Scientist: The starting design is an antibody Fv against an abasic site processing protein from Sphingomonadales.

Target: MAEIEMIEAIWGSNPQFSDGISYEFIRAEGKRFPSNRCLVPASEFHIRNGEKKFRAFRQDGNFFYLAGFWEPPMGSWPVSYRILTVDANPEVIRYQARHGAIIERRGAQEWLDFTVPEEELLVTPPAGMFALEEILTQPVQTNLAF

Starting design: VH: QVQLQESGAELVRPGASVKLSCKASGYIFTFGYMNWVKQRPGQGLEWIGNIDPEDGETNYNQKFKDKATLTVDKSSNTAYIQLSSPTSEDSAVYYCTRILRGKSYWGQGTTLTVSA VL: DIQLTQSPALMSASPGEKVTMTCSASSSVYLIYWYQQKPRSSPKPWIYLTSKLASGVPARFSGSGSGTSYSLTISSMEAEDAATYYCQQVREMPYTFGGGTKLELK

Structure prediction before any mutation:
Amino acid sequence: MAEIEMIEAIWGSNPQFSDGISYEFIRAEGKRFPSNRCLVPASEFHIRNGEKKFRAFRQDGNFFYLAGFWEPPMGSWPVSYRILTVDANPEVIRYQARHGAIIERRGAQEWLDFTVPEEELLVTPPAGMFALEEILTQPVQTNLAF
Amino acid sequence: QVQLQESGAELVRPGASVKLSCKASGYIFTFGYMNWVKQRPGQGLEWIGNIDPEDGETNYNQKFKDKATLTVDKSSNTAYIQLSSPTSEDSAVYYCTRILRGKSYWGQGTTLTVSA
Amino acid sequence: DIQLTQSPALMSASPGEKVTMTCSASSSVYLIYWYQQKPRSSPKPWIYLTSKLASGVPARFSGSGSGTSYSLTISSMEAEDAATYYCQQVREMPYTFGGGTKLELK
């Protein structure tokens, strides 16, 4: 199969291989990914700091890719994937230590083609890439408008 | 299946601009670079440059920067190489090539002959 | 530019002989592609990502190497293996090729 395919998959590893726990992430540092690479298209990701929740998105509003690693179906668990993580960039580090590894368009081909070392693609993005917006969970009080 | 189909052989006079084509099928044309390679008779292979079909961004081997112009037509899934002011040194087979999921794919090649 | 030097430029082998040819890079590359070309034919992808065989390539072929030194090996020469073999780097542009090793049947 020589084409790039879009497939549906479940986020999180098969618990039968991880002590009954489904893992959604893999730390990228010091690891090799010689097969089963994927890209997860996204318009935003969510971060949490205590009780506060934020959405992170590109300043230009465009989609981006998260680097992923997929596993074939086994038993009743379908095709699944985990997101590779890196140390957080300057916008995100204030709230959490890590986020998914961002792959830009040029890197998307290189990631799927295995033509460059993983550590050149799985990097902390520079400052200025993301905007953050708090996700409010409190009710709006309508009788305070003056 | 991935296929790269190149245009037919060309015979041109020196100085007459020529444009060769490479029609792609069996994959998402705009994902990944299309490359062009030159091979003169009895000689080795030279990378000319490549183009990103999504936005038309090009990278050229310095040797070919003033000779070759790479373009794409997204609506027809076709990449082009145009050779300016051809000379006998441009007589060669021209290949379009790409890497997809780590594997290399090549067109059949187009023979260009520049005759005096 | 990364230069690729293939050695030897020309070699002969009898049927059944082990054949090894090399591709040396002027600076470290991550991996190498190999191509087989016969007269009046286009280059055929032969080995990709240093060691993986392209579709239809006989199992007697293998590729290995790292850094600046790579090789293509035929465990037992066959008549159909007579061809010119090229290596290519895709580490940095321009994506250069080696000058080729012509393998002849003795």

How does it sit?

Colleague: The complexes are models, so every binding outcome is a prediction rather than a measurement. Numbering runs sequentially along each chain, heavy (HC) and light (LC). HC Phe31 rests against target Ile4, Ala108, Gln109 and Leu112, while HC Asp52 pairs with target Arg105. The third HC loop spans the target's N-terminus and Asp113. The LC covers target Phe114 through Pro117 and forms a salt bridge to Glu120.

Scientist: What does HC Gly32Asp + HC Leu100Asp + LC Leu49Asp do?

Colleague: The modelled interaction gets much weaker, with no reliable pose. HC Leu100 lies against target Ile4 and LC Leu49 against target Phe114, so charges there plausibly suit their greasy neighbors poorly.

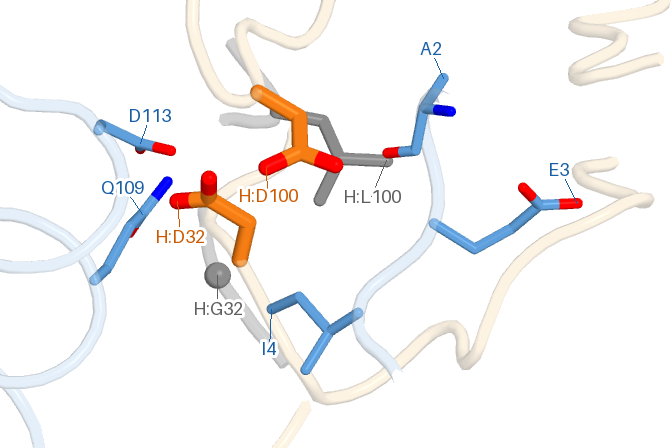
HC Leu100Asp and Gly32Asp overlaid on the earlier pose near target Ile4 and Gln109, with old side chains gray, new ones orange and target residues blue. Here and below, any dashes link polar atoms that lie close in one sampled model; only those that persist from model to model count as bonds in the text.

Scientist: And HC Phe31Gln + LC Tyr30Trp?

Colleague: The calculation strongly disfavors it, and its placement is uncertain. Glutamine gives up the ring covering target Ile4 and Leu112, and tryptophan may crowd target Thr115 through Pro117.

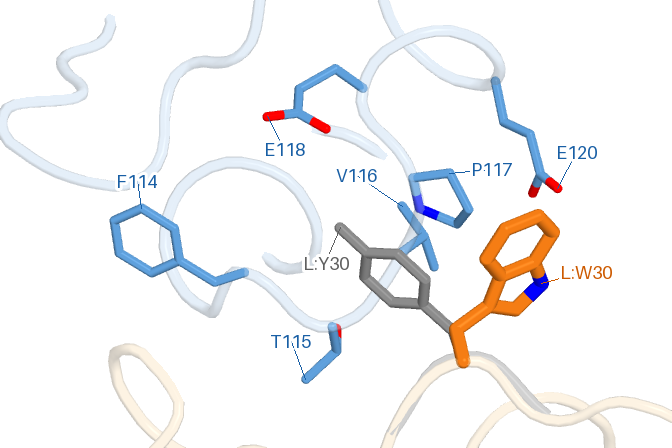
LC Tyr30Trp overlaid on the earlier pose beside target Thr115 through Pro117.

Scientist: How about HC Leu100Asn + LC Tyr30Phe?

Colleague: It comes out ahead in the prediction and becomes the incumbent. HC Asn100 trades packing on target Ile4 for a hydrogen bond to the target's Ala2 backbone. LC Phe30 keeps tyrosine's contacts, suggesting the hydroxyl is dispensable. Either replacement could explain the gain.

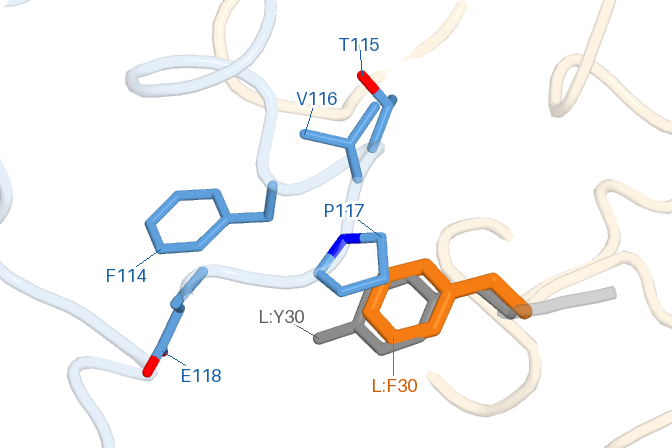
LC Tyr30Phe beside target Thr115, Val116 and Pro117.

Scientist: What about HC Arg101Asn + LC Phe30Val?

Colleague: It is far less likely to bind, by the model, and has no dependable pose. HC Arg101 reaches target Glu3 and Ile4 while its backbone bonds to target Asp113. Both replacements are smaller and may leave gaps.

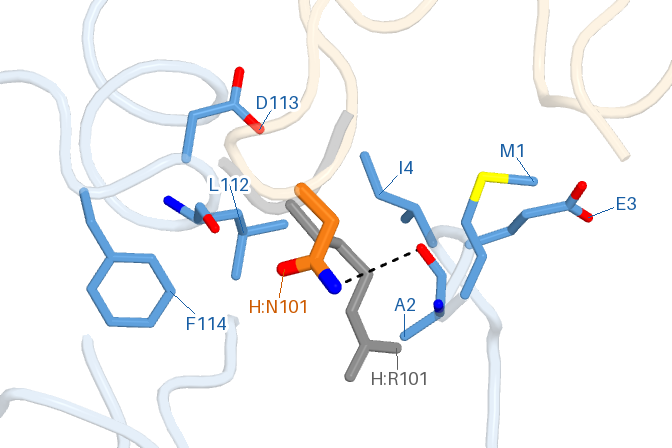
HC Arg101Asn near target Glu3, Ile4 and Asp113.

Scientist: And HC Arg101Glu + LC Phe30Leu?

Colleague: This design falls far behind in the prediction, without a settled pose. Glutamate would bring negative charge near target Glu3 and Asp113, and leucine removes the ring against target Pro117.

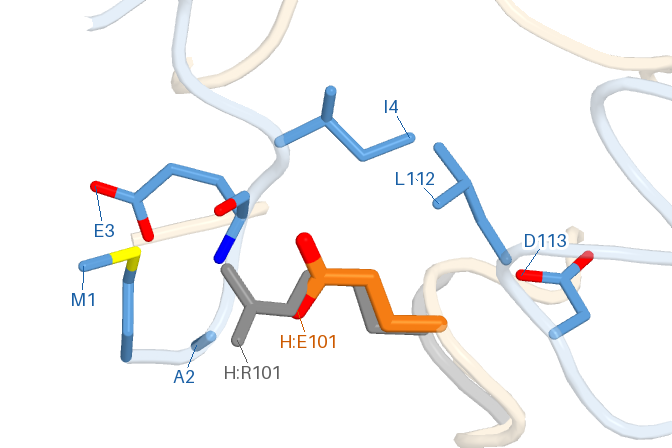
HC Arg101Glu overlaid on the earlier pose near target Glu3 and Asp113.

Scientist: HC Arg101Val + LC Leu49Phe?

Colleague: The modelled interaction weakens sharply, and the placement is unreliable. Valine may be too short to reach the target's N-terminus, or phenylalanine too bulky against target Phe114.

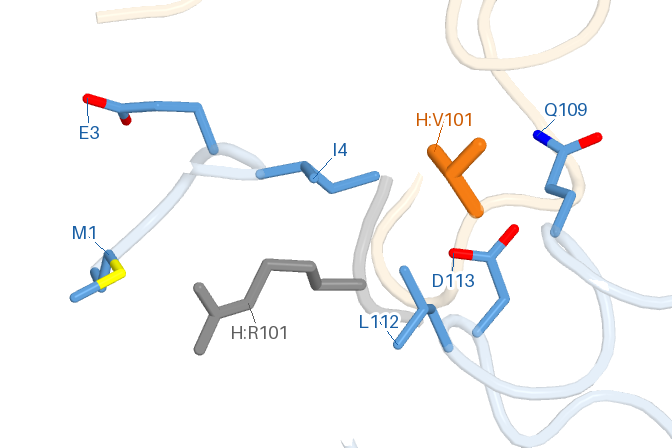
HC Arg101Val overlaid on the earlier pose near target Glu3 and Ile4.

Scientist: What happens with LC Phe30Tyr + LC Leu31His?

Colleague: The calculation disfavors it. The restored tyrosine keeps the same contacts, but histidine loses leucine's packing on target Thr115 and only grazes target Phe114. That loss is a plausible cause, though the returning hydroxyl may contribute.

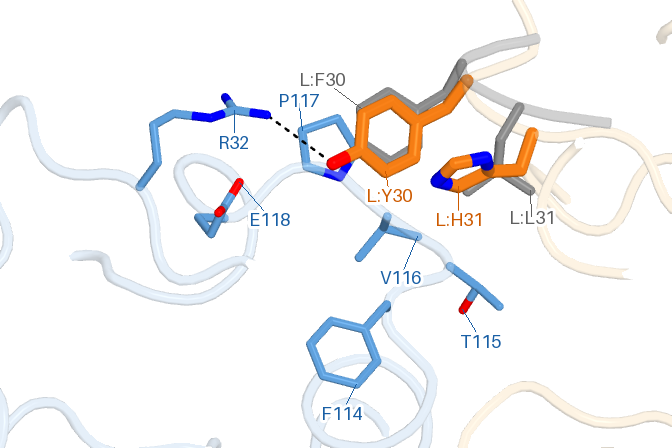
LC Phe30Tyr and Leu31His near target Phe114 through Pro117.

Scientist: And HC Tyr105Phe + LC Arg91Ile?

Colleague: By the model, binding is much less likely, and no clear pose emerges. HC Tyr105 only brushes target Ala2, so I suspect the LC replacement, since isoleucine cannot form arginine's salt bridge with target Glu120.

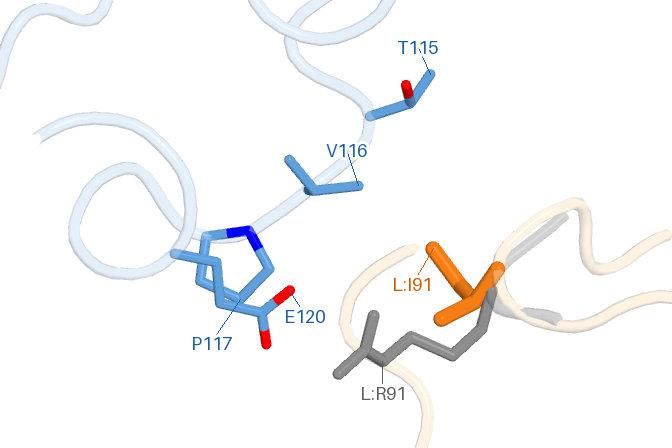
LC Arg91Ile overlaid on the earlier pose near target Glu120.

Scientist: How does HC Phe31Leu + HC Gly32Trp fare?

Colleague: It comes out far behind in the prediction, with an uncertain pose. Leucine may underfill the target hollow lined by Ile4, Leu39, Ala108 and Leu112. Tryptophan adds great bulk where glycine skims target Gln109.

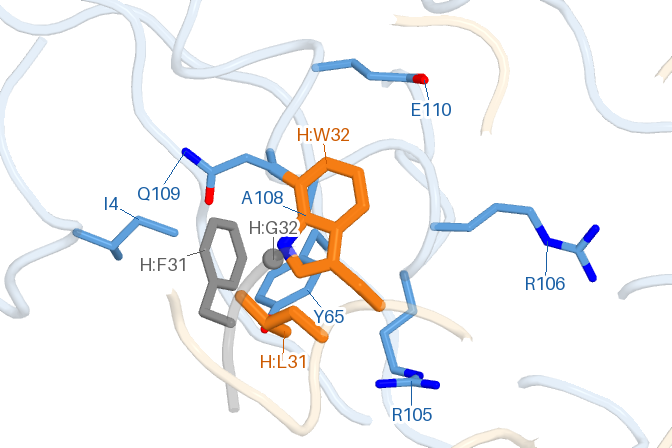
HC Phe31Leu and Gly32Trp near target Ile4, Ala108 and Gln109.

Scientist: What about HC Asp52Tyr + HC Glu57Tyr + HC Ile99His?

Colleague: The modelled interaction gets stronger, making this the incumbent. Salt bridges to target Arg105 and Arg106 give way to both tyrosines packing on Arg106, with HC Tyr52 also bonding to the target's Arg105 backbone. HC Glu54 and Asp55 take over the bridges, so the arginines seem to gain aromatic cover while keeping charge partners.

HC His99 retains the backbone bond to target Gln109 but loses packing on target Asp113. Target Glu3 now bonds to HC Asn100 instead of HC Arg101. No single replacement can take the credit.

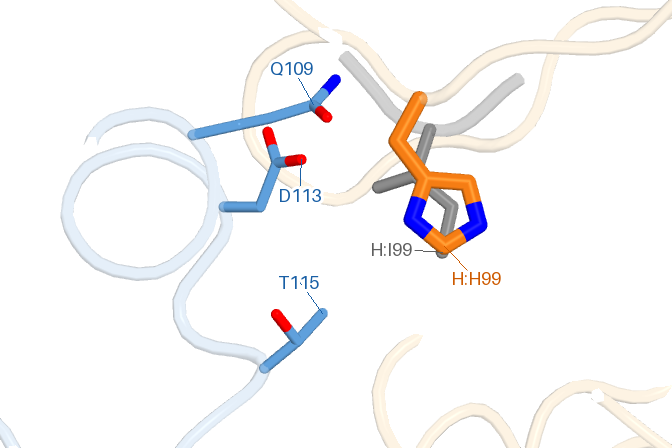
HC Ile99His near target Gln109, Asp113 and Thr115.

Scientist: And HC Arg101Leu + LC Leu31His + LC Leu49Asn?

Colleague: It is heavily disfavored by the calculation and lacks a trustworthy pose. It removes arginine's hydrogen bond to the target's Met1 backbone, along with the leucines covering target Thr115 and Phe114.

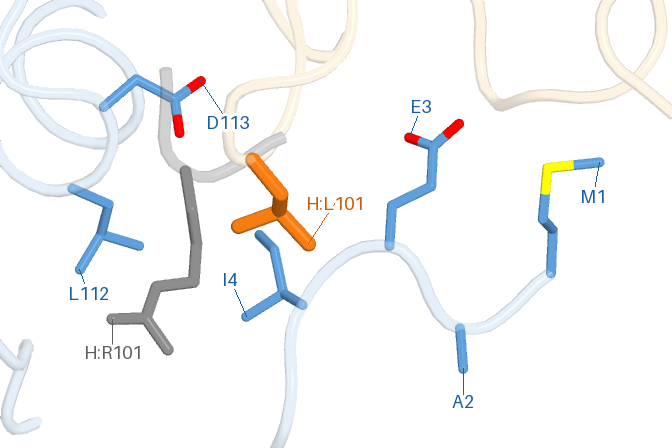
HC Arg101Leu near target Met1, Ile4 and Asp113.

Scientist: What about HC Arg101Leu + LC Leu49Asn?

Colleague: It comes out behind the incumbent in the prediction, though less severely, which implicates LC His31 in the previous design. HC Leu101 packs on target Glu3 and Leu112. LC Asn49 exchanges packing on target Phe114 for a bond to the target's Asp113 backbone, possibly a poor trade.

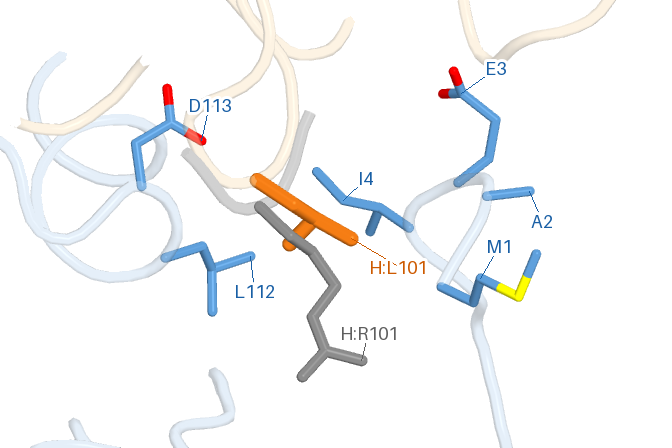
HC Arg101Leu near target Glu3, Leu112 and Asp113.

Scientist: And HC Arg101Leu + LC Leu31His?

Colleague: The modelled interaction is much weaker, with no stable placement. Keeping LC Leu49 does not rescue it, again suggesting that target Thr115 is better served by LC Leu31.

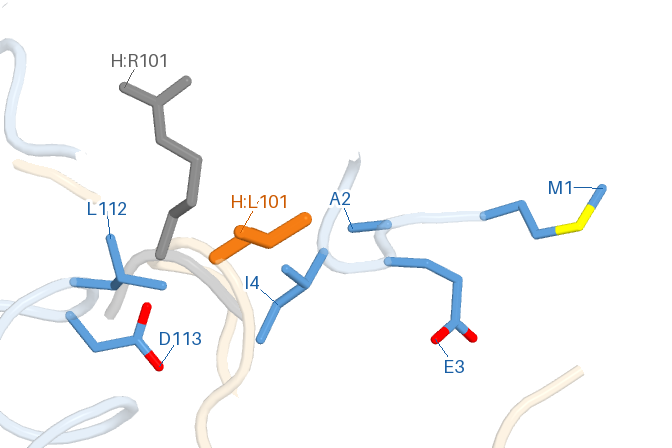
HC Arg101Leu beside target Met1 through Ile4.

Scientist: HC Ile28Asn + HC Phe31Leu?

Colleague: The model makes it far less likely to bind and leaves its pose unresolved. HC Ile28 hardly meets target Glu5 and Met6, so losing the well-packed ring seems the likelier cause.

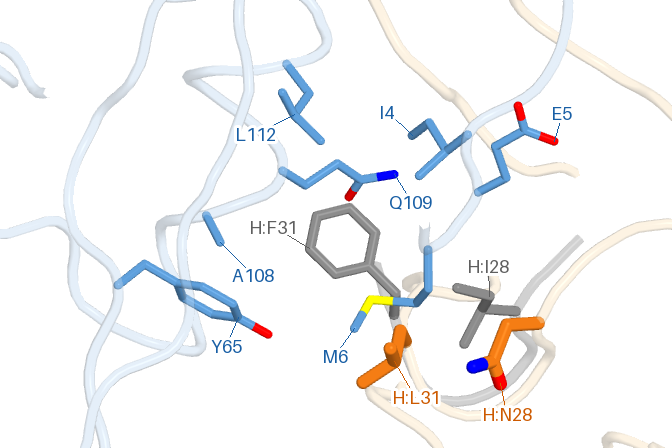
HC Phe31Leu and Ile28Asn overlaid on the earlier pose near target Ile4, Met6 and Leu112.

Scientist: How about HC Tyr27Asp + HC Arg101Leu?

Colleague: The calculation favors it, and it becomes the incumbent. HC Leu101 gives up the hydrogen bond to target Met1 but packs on target Met1, Glu3, Ile4 and Leu112, keeping its backbone bond to target Asp113. HC Asn100 loses its bond to target Glu3. Nonpolar bulk may matter more here than positive charge. Neither residue at HC 27 makes steady contact, so any contribution from it is unexplained.

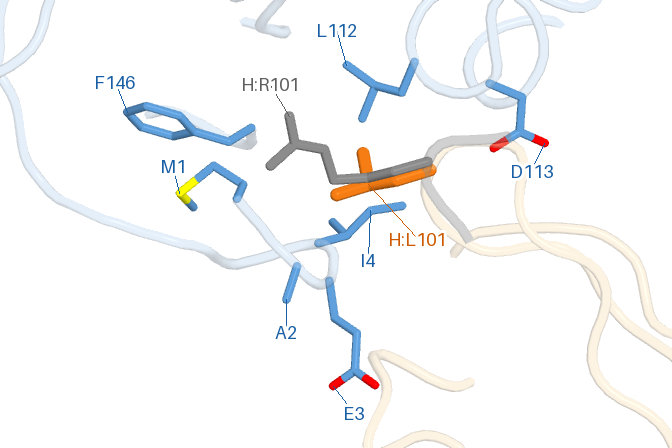
HC Arg101Leu among target Met1, Glu3, Ile4 and Leu112.

Scientist: And HC Ile28Thr + HC Phe31Gly?

Colleague: It trails far behind in the prediction, with no convincing pose. HC 28 is peripheral, whereas glycine at HC 31 would leave the hollow by target Leu39 and Ala108 empty.

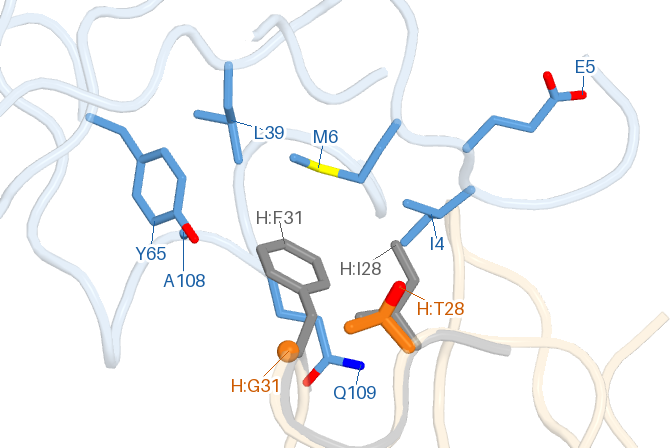
HC Phe31Gly and Ile28Thr overlaid on the earlier pose near target Ile4, Leu39 and Ala108.

Scientist: What does HC Gly32Arg + HC Tyr52Pro + LC Phe30Val do?

Colleague: The modelled interaction gets far weaker, and the pose is doubtful. Arginine may crowd target Gln109, proline cannot reproduce tyrosine's contacts with target Arg105 and Arg106, and valine offers target Pro117 less surface.

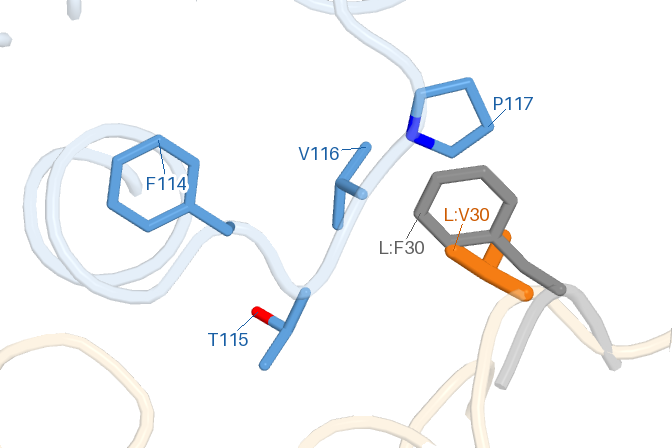
LC Phe30Val overlaid on the earlier pose beside target Thr115 through Pro117.

Scientist: Which design is best overall?

Colleague: The incumbent, carrying HC Tyr27Asp + Asp52Tyr + Glu57Tyr + Ile99His + Leu100Asn + Arg101Leu and LC Tyr30Phe. It comes out far ahead of the start in the prediction, with a confidently modelled interface.

Final design: VH: QVQLQESGAELVRPGASVKLSCKASGDIFTFGYMNWVKQRPGQGLEWIGNIYPEDGYTNYNQKFKDKATLTVDKSSNTAYIQLSSPTSEDSAVYYCTRHNLGKSYWGQGTTLTVSA VL: DIQLTQSPALMSASPGEKVTMTCSASSSVFLIYWYQQKPRSSPKPWIYLTSKLASGVPARFSGSGSGTSYSLTISSMEAEDAATYYCQQVREMPYTFGGGTKLELK

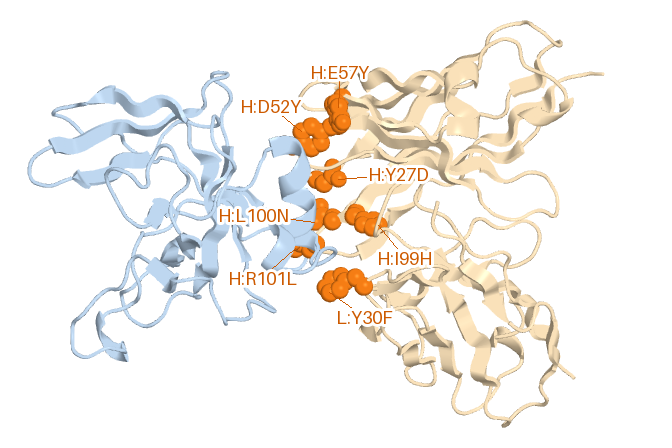
The whole final complex, with the target pale blue, the binder pale orange and side chains that differ from the start as orange spheres.

Scientist: So what does this target want from a binder?

Colleague: The predictions favor phenylalanine at HC 31, filling the hollow around target Ile4 and Leu112. Target Arg105 and Arg106 suit tyrosines at HC 52 and 57, backed by acids at HC 54 and 55. Along the target's N-terminus, they favor a hydrogen-bonding asparagine at HC 100 and leucine at HC 101, with that loop's backbone bonded to target Gln109 and Asp113. Target Phe114 through Pro117 suit nonpolar cover from LC Phe30, Leu31 and Leu49, with LC Arg91 pairing with target Glu120.

They disfavor designs that shrink the rings at HC 31 or LC 30, enlarge HC Gly32, put short or acidic side chains at HC 101, make LC 31 or 49 polar, or remove LC Arg91. Since replacements come in groups, these preferences remain inferences.